# Substitutions in a minibinder against a Suppressor of fused domain protein

The target was the Suppressor of fused domain protein from a Myxococcales bacterium.

Target sequence: MIGPGYARAIVEHYATAWSAQVQRLPSGEGPVHQLGPEFGIVECGRALGVRAFATVCMSQPGDASRVELHLLTREPGDSVAARMAELLTAVAHYHRTGNLLGLGHTVNFGEPWLPGSRCTHGLISLPYLDGPKLEWLDAQDVRCLWLIPIAKEELAFKRSYGLEALEVRFEETSFDYLDPLRAPVV

Starting minibinder: MSDFSYGSSEDSYLARYFRGEINLDPDDEPLTDEEELRAYKRRAKFLGDDDDDYEEEFYRHKRR

Computed backbone of the complex, before any changes:
């Protein structure tokens, strides 16, 4: 059952959680519209130059697992915004075409997040920086998860030792969640 | 943000994804409940939250 105004509800949720205005990024003409007229990527400017990008309507009412994704970066410029929107849109489409994604899953982008990045994969994680206030839109039972850049070596480590071990390594090295150009922690 | 849009170029990442040139295939199993609960604990520690609150948050959403 599709409830009216879900797109508005999730955008309002982001605005509340980030205490800022949220702006839809304009999409080009093309296959992005296969995700439906309400799908989109939004941007929010957070303090200290942090940019948030998030999906709107990656999930649909009635989905078995309702997930939306966001990512954070300090990298400036319109080309970065376009790139982040494209990565999120591809993941959203993958999820909606029968490949359900959730906490702890990784995705293989097949190339660096940005030129020069060692990070070619994404890890779907709890929103550590924004916390539970962002994680759940309770009224619609939607889980907002964080897509973070990881290197192929970190994926291999996760496969060998598990997600908890990888996250301990993140914590031990004080890795920069906001920098896709960071060195791998392993 | 004047005059930009994403996903319209034939060379764009998104265009290549829709043509089937990119495979996002995930390689991992879902977390167990125990693994997820431990992740909630790690986040609570990271945020400086009360140790008791993370467990209540975890179970609140498992009843759905």
């Amino acid at each position: 059952m599709i409830g009216p105004g879900y797109a508005r509800a999730i955008v309002e949720h982001y605005a509340t959680a980030w205490s800022a205005q949220v702006q839809r990024l304009p999409s080009g003409e093309g296959p992005v519209h296969q995700l439906g007229p309400e799908f989109g990527i939004v941007e929010c400017g957070r303090a200290l130059g942090v940019r948030a990008f998030a999906t709107v309507c990656m999930s649909q009412p009635g989905d078995a697992s309702r997930v939306e994704l966001h990512l954070l970066t300090r990298e400036p410029g319109d080309s970065v915004a376009a790139r982040m929107a494209e990565l999120l849109t591809a993941v959203a489409h993958y999820h909606r075409t029968g490949n359900l994604l959730g906490l702890g899953h990784t995705v293989n982008f097949g190339e660096p997040w940005l030129p020069g990045s060692r990070c070619t994969h994404g890890l779907i994680s709890l929103p550590y920086l924004d916390g539970p206030k962002l994680e759940w839109l309770d009224a619609q039972d939607v889980r907002c998860l964080w897509l973070i850049p990881i290197a192929k070596e970190e994926l291999a480590f996760k496969r060998s030792y598990g997600l908890e071990a990888l996250e301990v390594r993140f914590e031990e090295t004080s890795f920069d969640y906001l920098d896709p150009l960071r060195a791998p922690v392993v | 943000m004047s005059d930009f849009s994403y996903g319209s170029s034939e060379d764009s990442y998104l265009a290549r994804y829709f043509r089937g040139e990119i495979n996002l295939d995930p390689d991992d199993e879902p977390l167990t409940d125990e693994e997820e609960l431990r992740a909630y604990k790690r986040r609570a520690k990271f945020l400086g939250d009360d140790d008791d609150d993370y467990e209540e948050e975890f179970y609140r959403h498992k009843r759905r």

All structures and binding outcomes described here were predicted computationally, and none came from an experiment.

## Round 1: L to Y at position 14, A to M at position 39

Next to the starting sequence, the initial working design, this variant was predicted to bind equally well. In the binder's first helix, L14 lay against target V32, E86, T89 and A90, and tyrosine extended to P31 and H93. In the second helix, methionine reached target L103, L126 and L163, where alanine had made little contact. The added bulk brought no net gain, and neither substitution was kept.

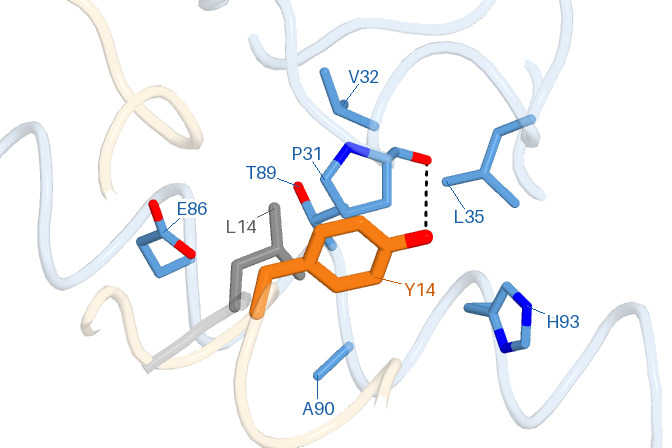
L to Y at position 14, with the old side chain gray, the new one orange and target residues blue, including P31, V32 and H93. The close-ups each come from a single predicted structure, whose polar contacts are dashed; only those that persist from model to model count as bonds in the text.

## Round 2: I to V at position 22

The V22 form was predicted to grip the target just as tightly as the working design. Both side chains only grazed target F109 from this loop position, so the missing carbon probably mattered little. I22 stayed.

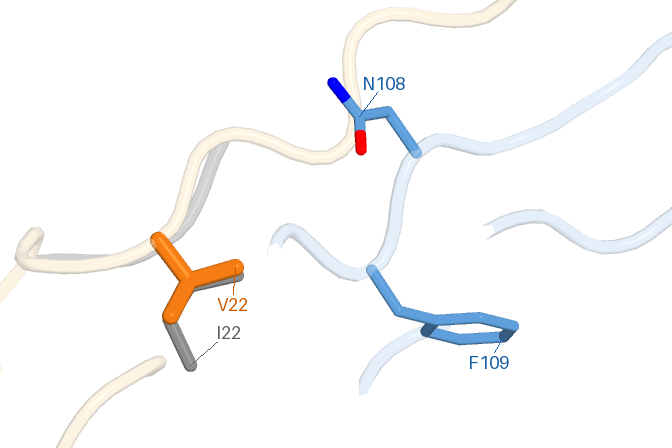
I to V at position 22, beside target N108 and F109.

## Round 3: S to N at position 8, R to L at position 64

This variant was modelled as equivalent to the working design and was set aside. Binder loop residue 8 still only brushed target G28. Leucine lost the terminal arginine's salt bridges to target D138 and D141, while binder R63 paired with D141, possibly compensating.

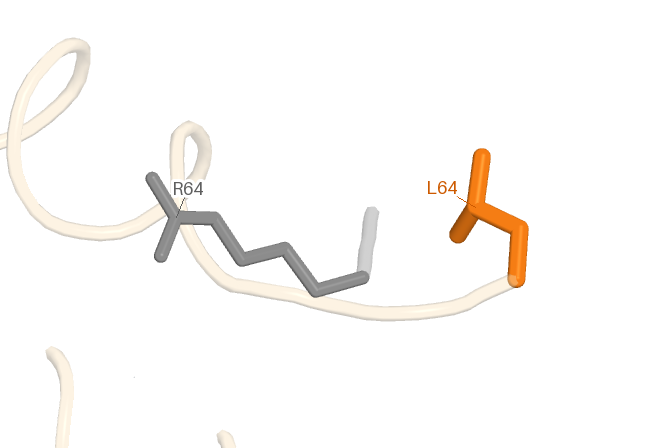
R to L at position 64, with the old binder overlaid on the new pose and no target residue near enough to draw.

## Round 4: S to E at position 8, R to M at position 64

Against the working design, predicted binding was equivalent, and neither substitution was adopted. Glutamate rested against target G28, while methionine found no stable partner. With round 3, this suggested that the terminal salt bridges were dispensable, as charge pairs at mobile chain ends often are.

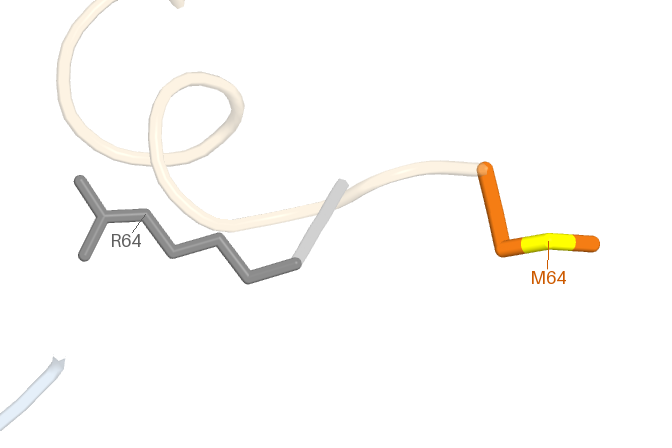
R to M at position 64, with the old binder overlaid on the new pose and no target residue in drawing range.

## Round 5: Y to F at position 17, D to Q at position 25

This variant was predicted to bind as well as the working design, which stayed unchanged. In the first helix, phenylalanine preserved packing against target A90 and H93 but, lacking a hydroxyl, lost hydrogen bonds to H93 and the Y94 backbone. Glutamine in the following loop gave up aspartate's hydrogen bond to target Y94. These bonds appeared inessential.

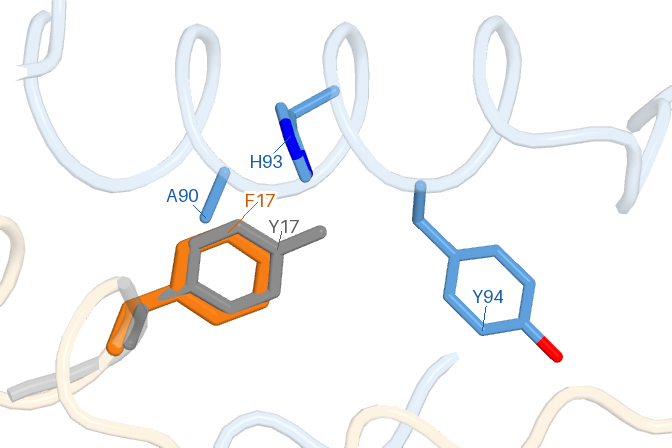
Y to F at position 17, with target A90, H93 and Y94.

## Round 6: E to Q at position 36, A to V at position 39

This form was predicted to grip the target less tightly than the working design and was discarded. In the second helix, neutral glutamine still touched target L103 but lost glutamate's salt bridge to R143, while valine gained contact with target L126. The lost charge pair was a plausible cause, although valine's poor helix propensity could also have contributed.

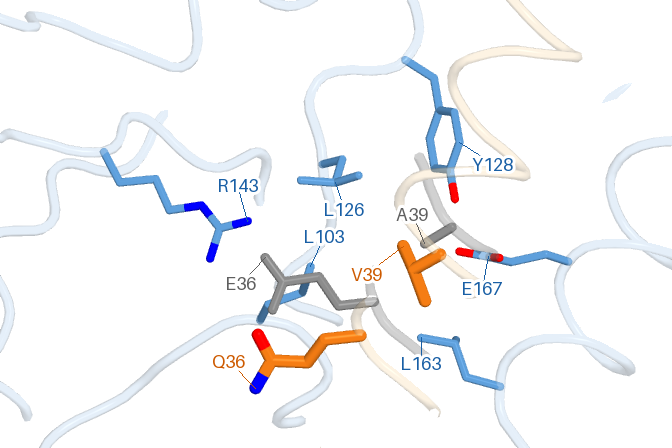
E to Q at position 36 and A to V at position 39, near target L103, L126 and R143.

## Round 7: R to V at position 16, E to R at position 36

This variant was modelled as severely compromised relative to the working design and was dropped. No reliable bound structure emerged, so its contacts could not explain the result. Previously, binder R16 had paired with target E111, and binder E36 with target R143. Valine could not form the first bridge, and arginine would presumably repel R143, but the effects were not separated.

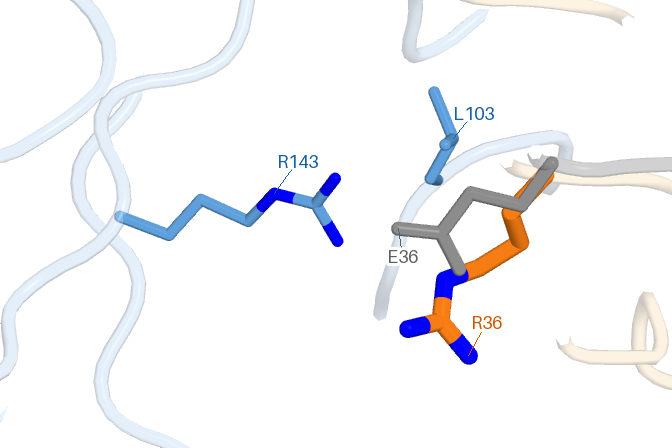
E to R at position 36, overlaid on the earlier pose beside target L103 and R143.

## Round 8: D to E at position 25, P to A at position 26

Compared with the working design, predicted binding was stronger, and both substitutions were carried forward. In this binder loop, D25 had hydrogen-bonded to target Y94, and P26 had lain against target Y94 and L101. Alanine kept the Y94 contact and added a hydrogen bond through its backbone. Binder E25 took over backbone pairing with target N108 from binder L24, and binder D27 gained a backbone pairing with target T106. Removing proline's constraint may have let the loop align with this target strand, though neither substitution was tested alone.

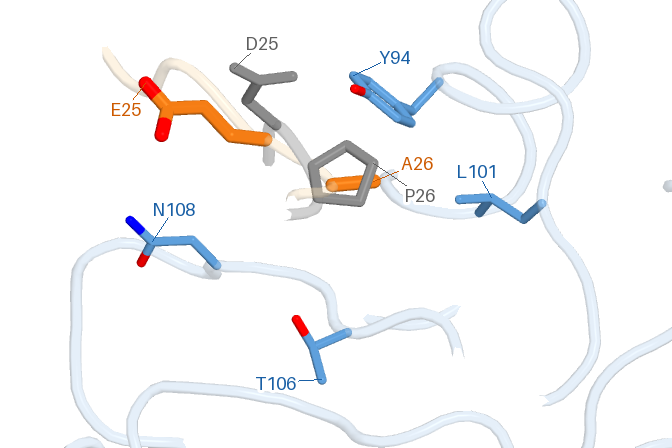
D to E at position 25 and P to A at position 26, with target Y94, L101, T106 and N108.

## Round 9: F to K at position 4, F to L at position 18

Next to the new working design, this variant was predicted to bind equally well, and it was not retained. Near the binder's N terminus, F4 had nestled among target L25, P26, D78, A81 and A82. Lysine kept only D78, forming a salt bridge that perhaps offset the lost packing. In the first helix, leucine preserved contact with target P31 and H93 but not Q34.

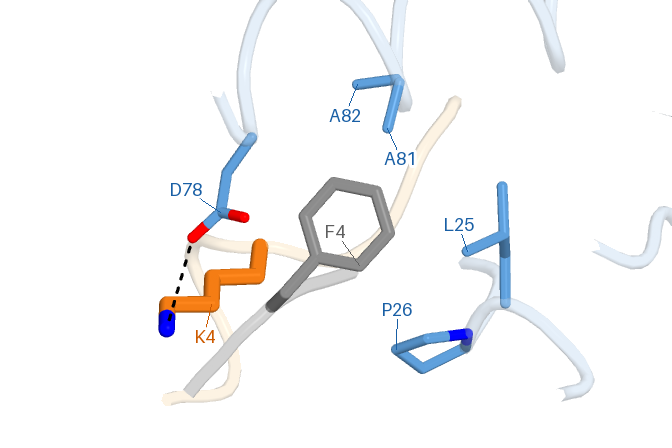
F to K at position 4, among target L25, P26, D78, A81 and A82.

## Round 10: R to G at position 42, R to A at position 64

This form was predicted to hold the target far less tightly than the working design and was rejected. Glycine removed the salt bridges from binder R42 to target E164 and E167, and may also have destabilized the second helix. Binder R64 was by then only marginally in contact, and alanine made no lasting contact either. Since earlier replacements there had been tolerated, position 42 was the likelier cause.

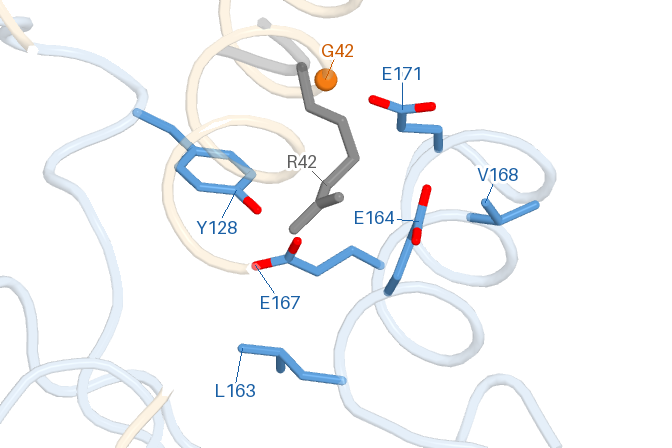
R to G at position 42, facing target E164, E167 and E171.

## Round 11: F to Y at position 4, Y to H at position 40

This variant was modelled as a poorer binder than the working design and was not kept. Tyrosine at position 4 retained target D78 and A82 but lost L25, P26 and A81, perhaps because its hydroxyl suited that largely nonpolar patch poorly. In the second helix, histidine preserved tyrosine's hydrogen bonds to target E135 and R143, but not W136. Either loss could have mattered.

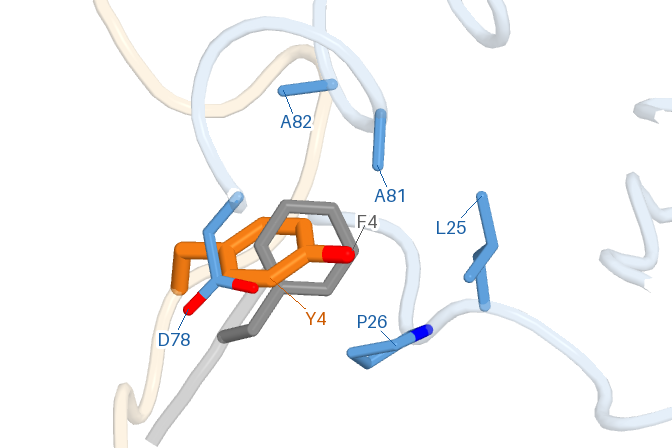
F to Y at position 4, with target L25, P26, D78, A81 and A82.

## Round 12: Y to K at position 40, R to F at position 42

Against the working design, predicted binding was far weaker, and the pair was discarded. Lysine formed a salt bridge with target E135 but lost the W136 and R143 hydrogen bonds and placed a positive charge beside R143. Phenylalanine lay against target Y128, E167 and E171 without replacing arginine's salt bridges. As in round 10, a large predicted loss accompanied removal of binder R42, although repulsion at position 40 may have shared the blame.

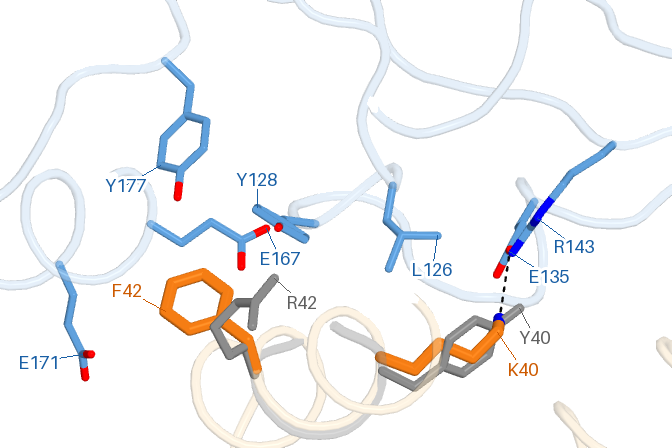
Y to K at position 40 and R to F at position 42, near target Y128, E135, R143 and E167.

## Round 13: D to K at position 28

The K28 variant was predicted to bind better than the working design and replaced it. At this stage the loop aspartate only skimmed target H105, whereas the longer lysine packed against it. Backbone pairing with target N108 also returned from binder E25 to L24. The gain belonged to this lone substitution, although whether it arose from reach, charge or loop adjustment remained unclear.

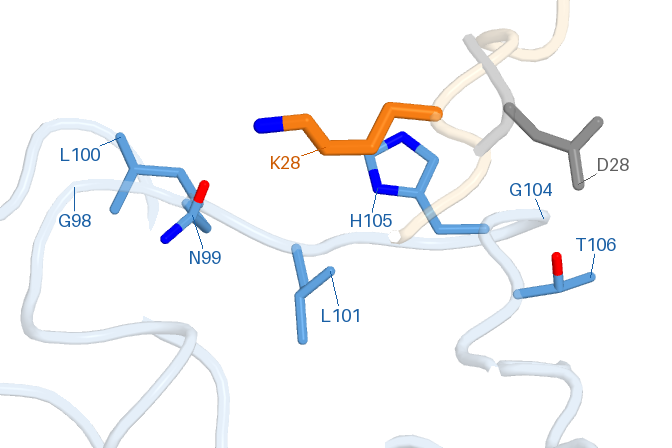
D to K at position 28, near target N99, L100 and H105.

## Round 14: L to I at position 24

The I24 form was predicted to grip just as tightly as the working design. In this loop, isoleucine kept contact with target Y94 and F109, exchanged V91 for A90, and ceded backbone pairing with target N108 to binder E25. The hydrophobic patch seemed to accept either branching pattern, and leucine stayed.

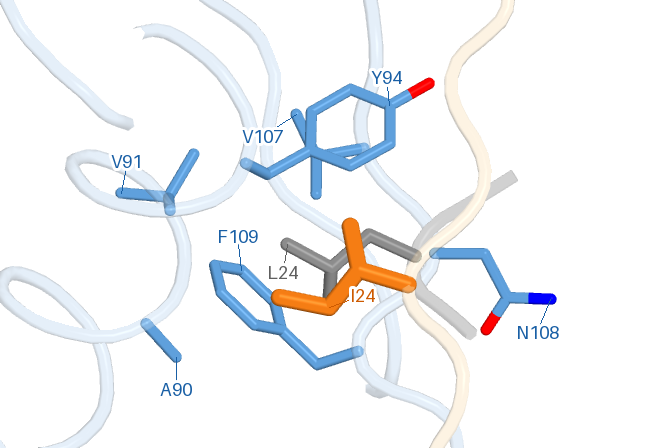
L to I at position 24, among target A90, V91, Y94 and F109.

## Round 15: F to L at position 4, L to M at position 24

This variant was modelled as equivalent to the working design and was not adopted. Leucine at position 4 touched target D78, S79 and A82, losing L25, P26 and A81. Methionine added target A90 and V107 to the contacts at position 24 but lost the backbone pairing with N108. Both changes may have been neutral, or they may have cancelled.

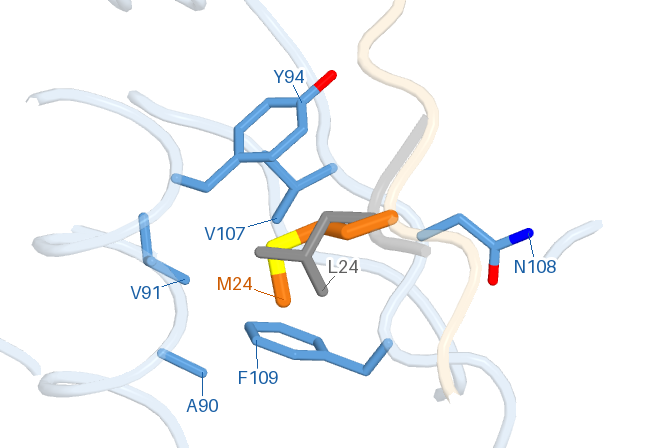
L to M at position 24, among target A90, V91, Y94, V107 and F109.

## Round 16: S to P at position 5, R to M at position 43

Relative to the working design, predicted binding was stronger, and both substitutions were kept. In the N-terminal loop, proline exchanged serine's hydrogen bonds to the backbone of target S27 and G28 for packing along P26, S27 and G28. In the second helix, methionine lost arginine's salt bridge to target E135, kept Y128, G131 and P132, and added L126 and P127. Nonpolar side chains may have suited these target loops better, but the credit could not be divided.

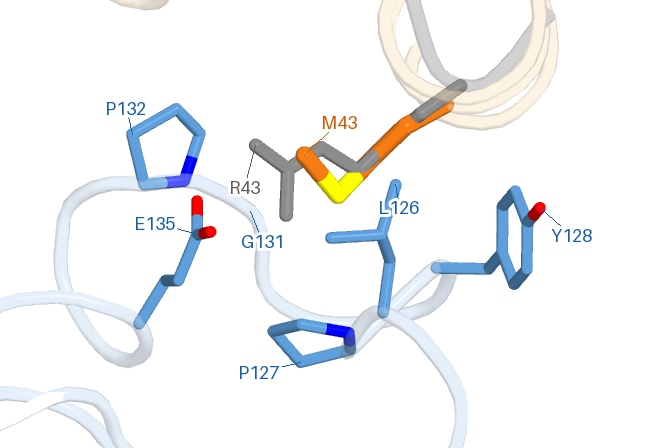
R to M at position 43, beside target L126, P127, Y128, P132 and E135.

## The resulting design

The best design overall came from round 16 and was predicted to bind far better than the start. It carried S to P at position 5, D to E at position 25, P to A at position 26, D to K at position 28 and R to M at position 43.

Final sequence: MSDFPYGSSEDSYLARYFRGEINLEADKEPLTDEEELRAYKRMAKFLGDDDDDYEEEFYRHKRR

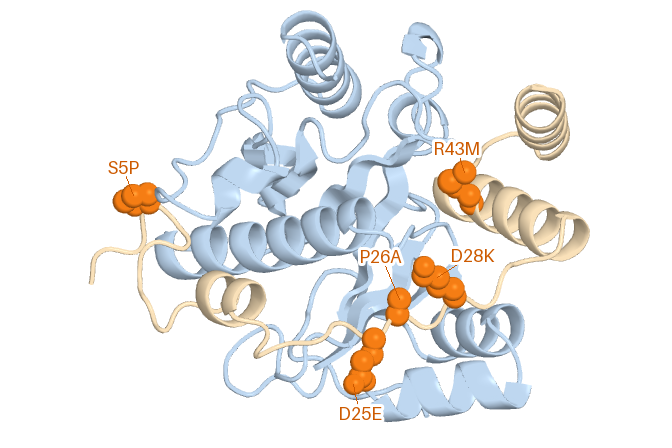
The final complex, with the target pale blue, the binder pale orange and side chains differing from the start as orange spheres.

## What the predictions favored

The clearest preferences, though inferred from paired substitutions, lay in the binder's second helix: an acid at position 36 facing target R143, arginine at 42 facing target E164 and E167, tyrosine at 40 bonding to target E135 and W136, and methionine at 43 against the target loop around Y128. In the central loop, the predictions favored a hydrophobic residue at 24, glutamate and alanine together at 25 and 26, and lysine at 28.

Binder F4, P5 and Y6 covered the surface around target P26, while binder Y13, L14, Y17 and F18 lined the target helix bearing E86 and H93. Large hydrophobic or aromatic side chains appeared to suit positions 14, 17 and 18; Y6 and Y13 were never varied.

The predictions argued against neutralizing or reversing the charge at 36, removing arginine at 42, or placing a positive charge near target R143. Valine at 16 or 39, tyrosine at 4 and histidine at 40 also remained suspect, whereas the changes tried at 8, 22 and 64 offered no evident benefit.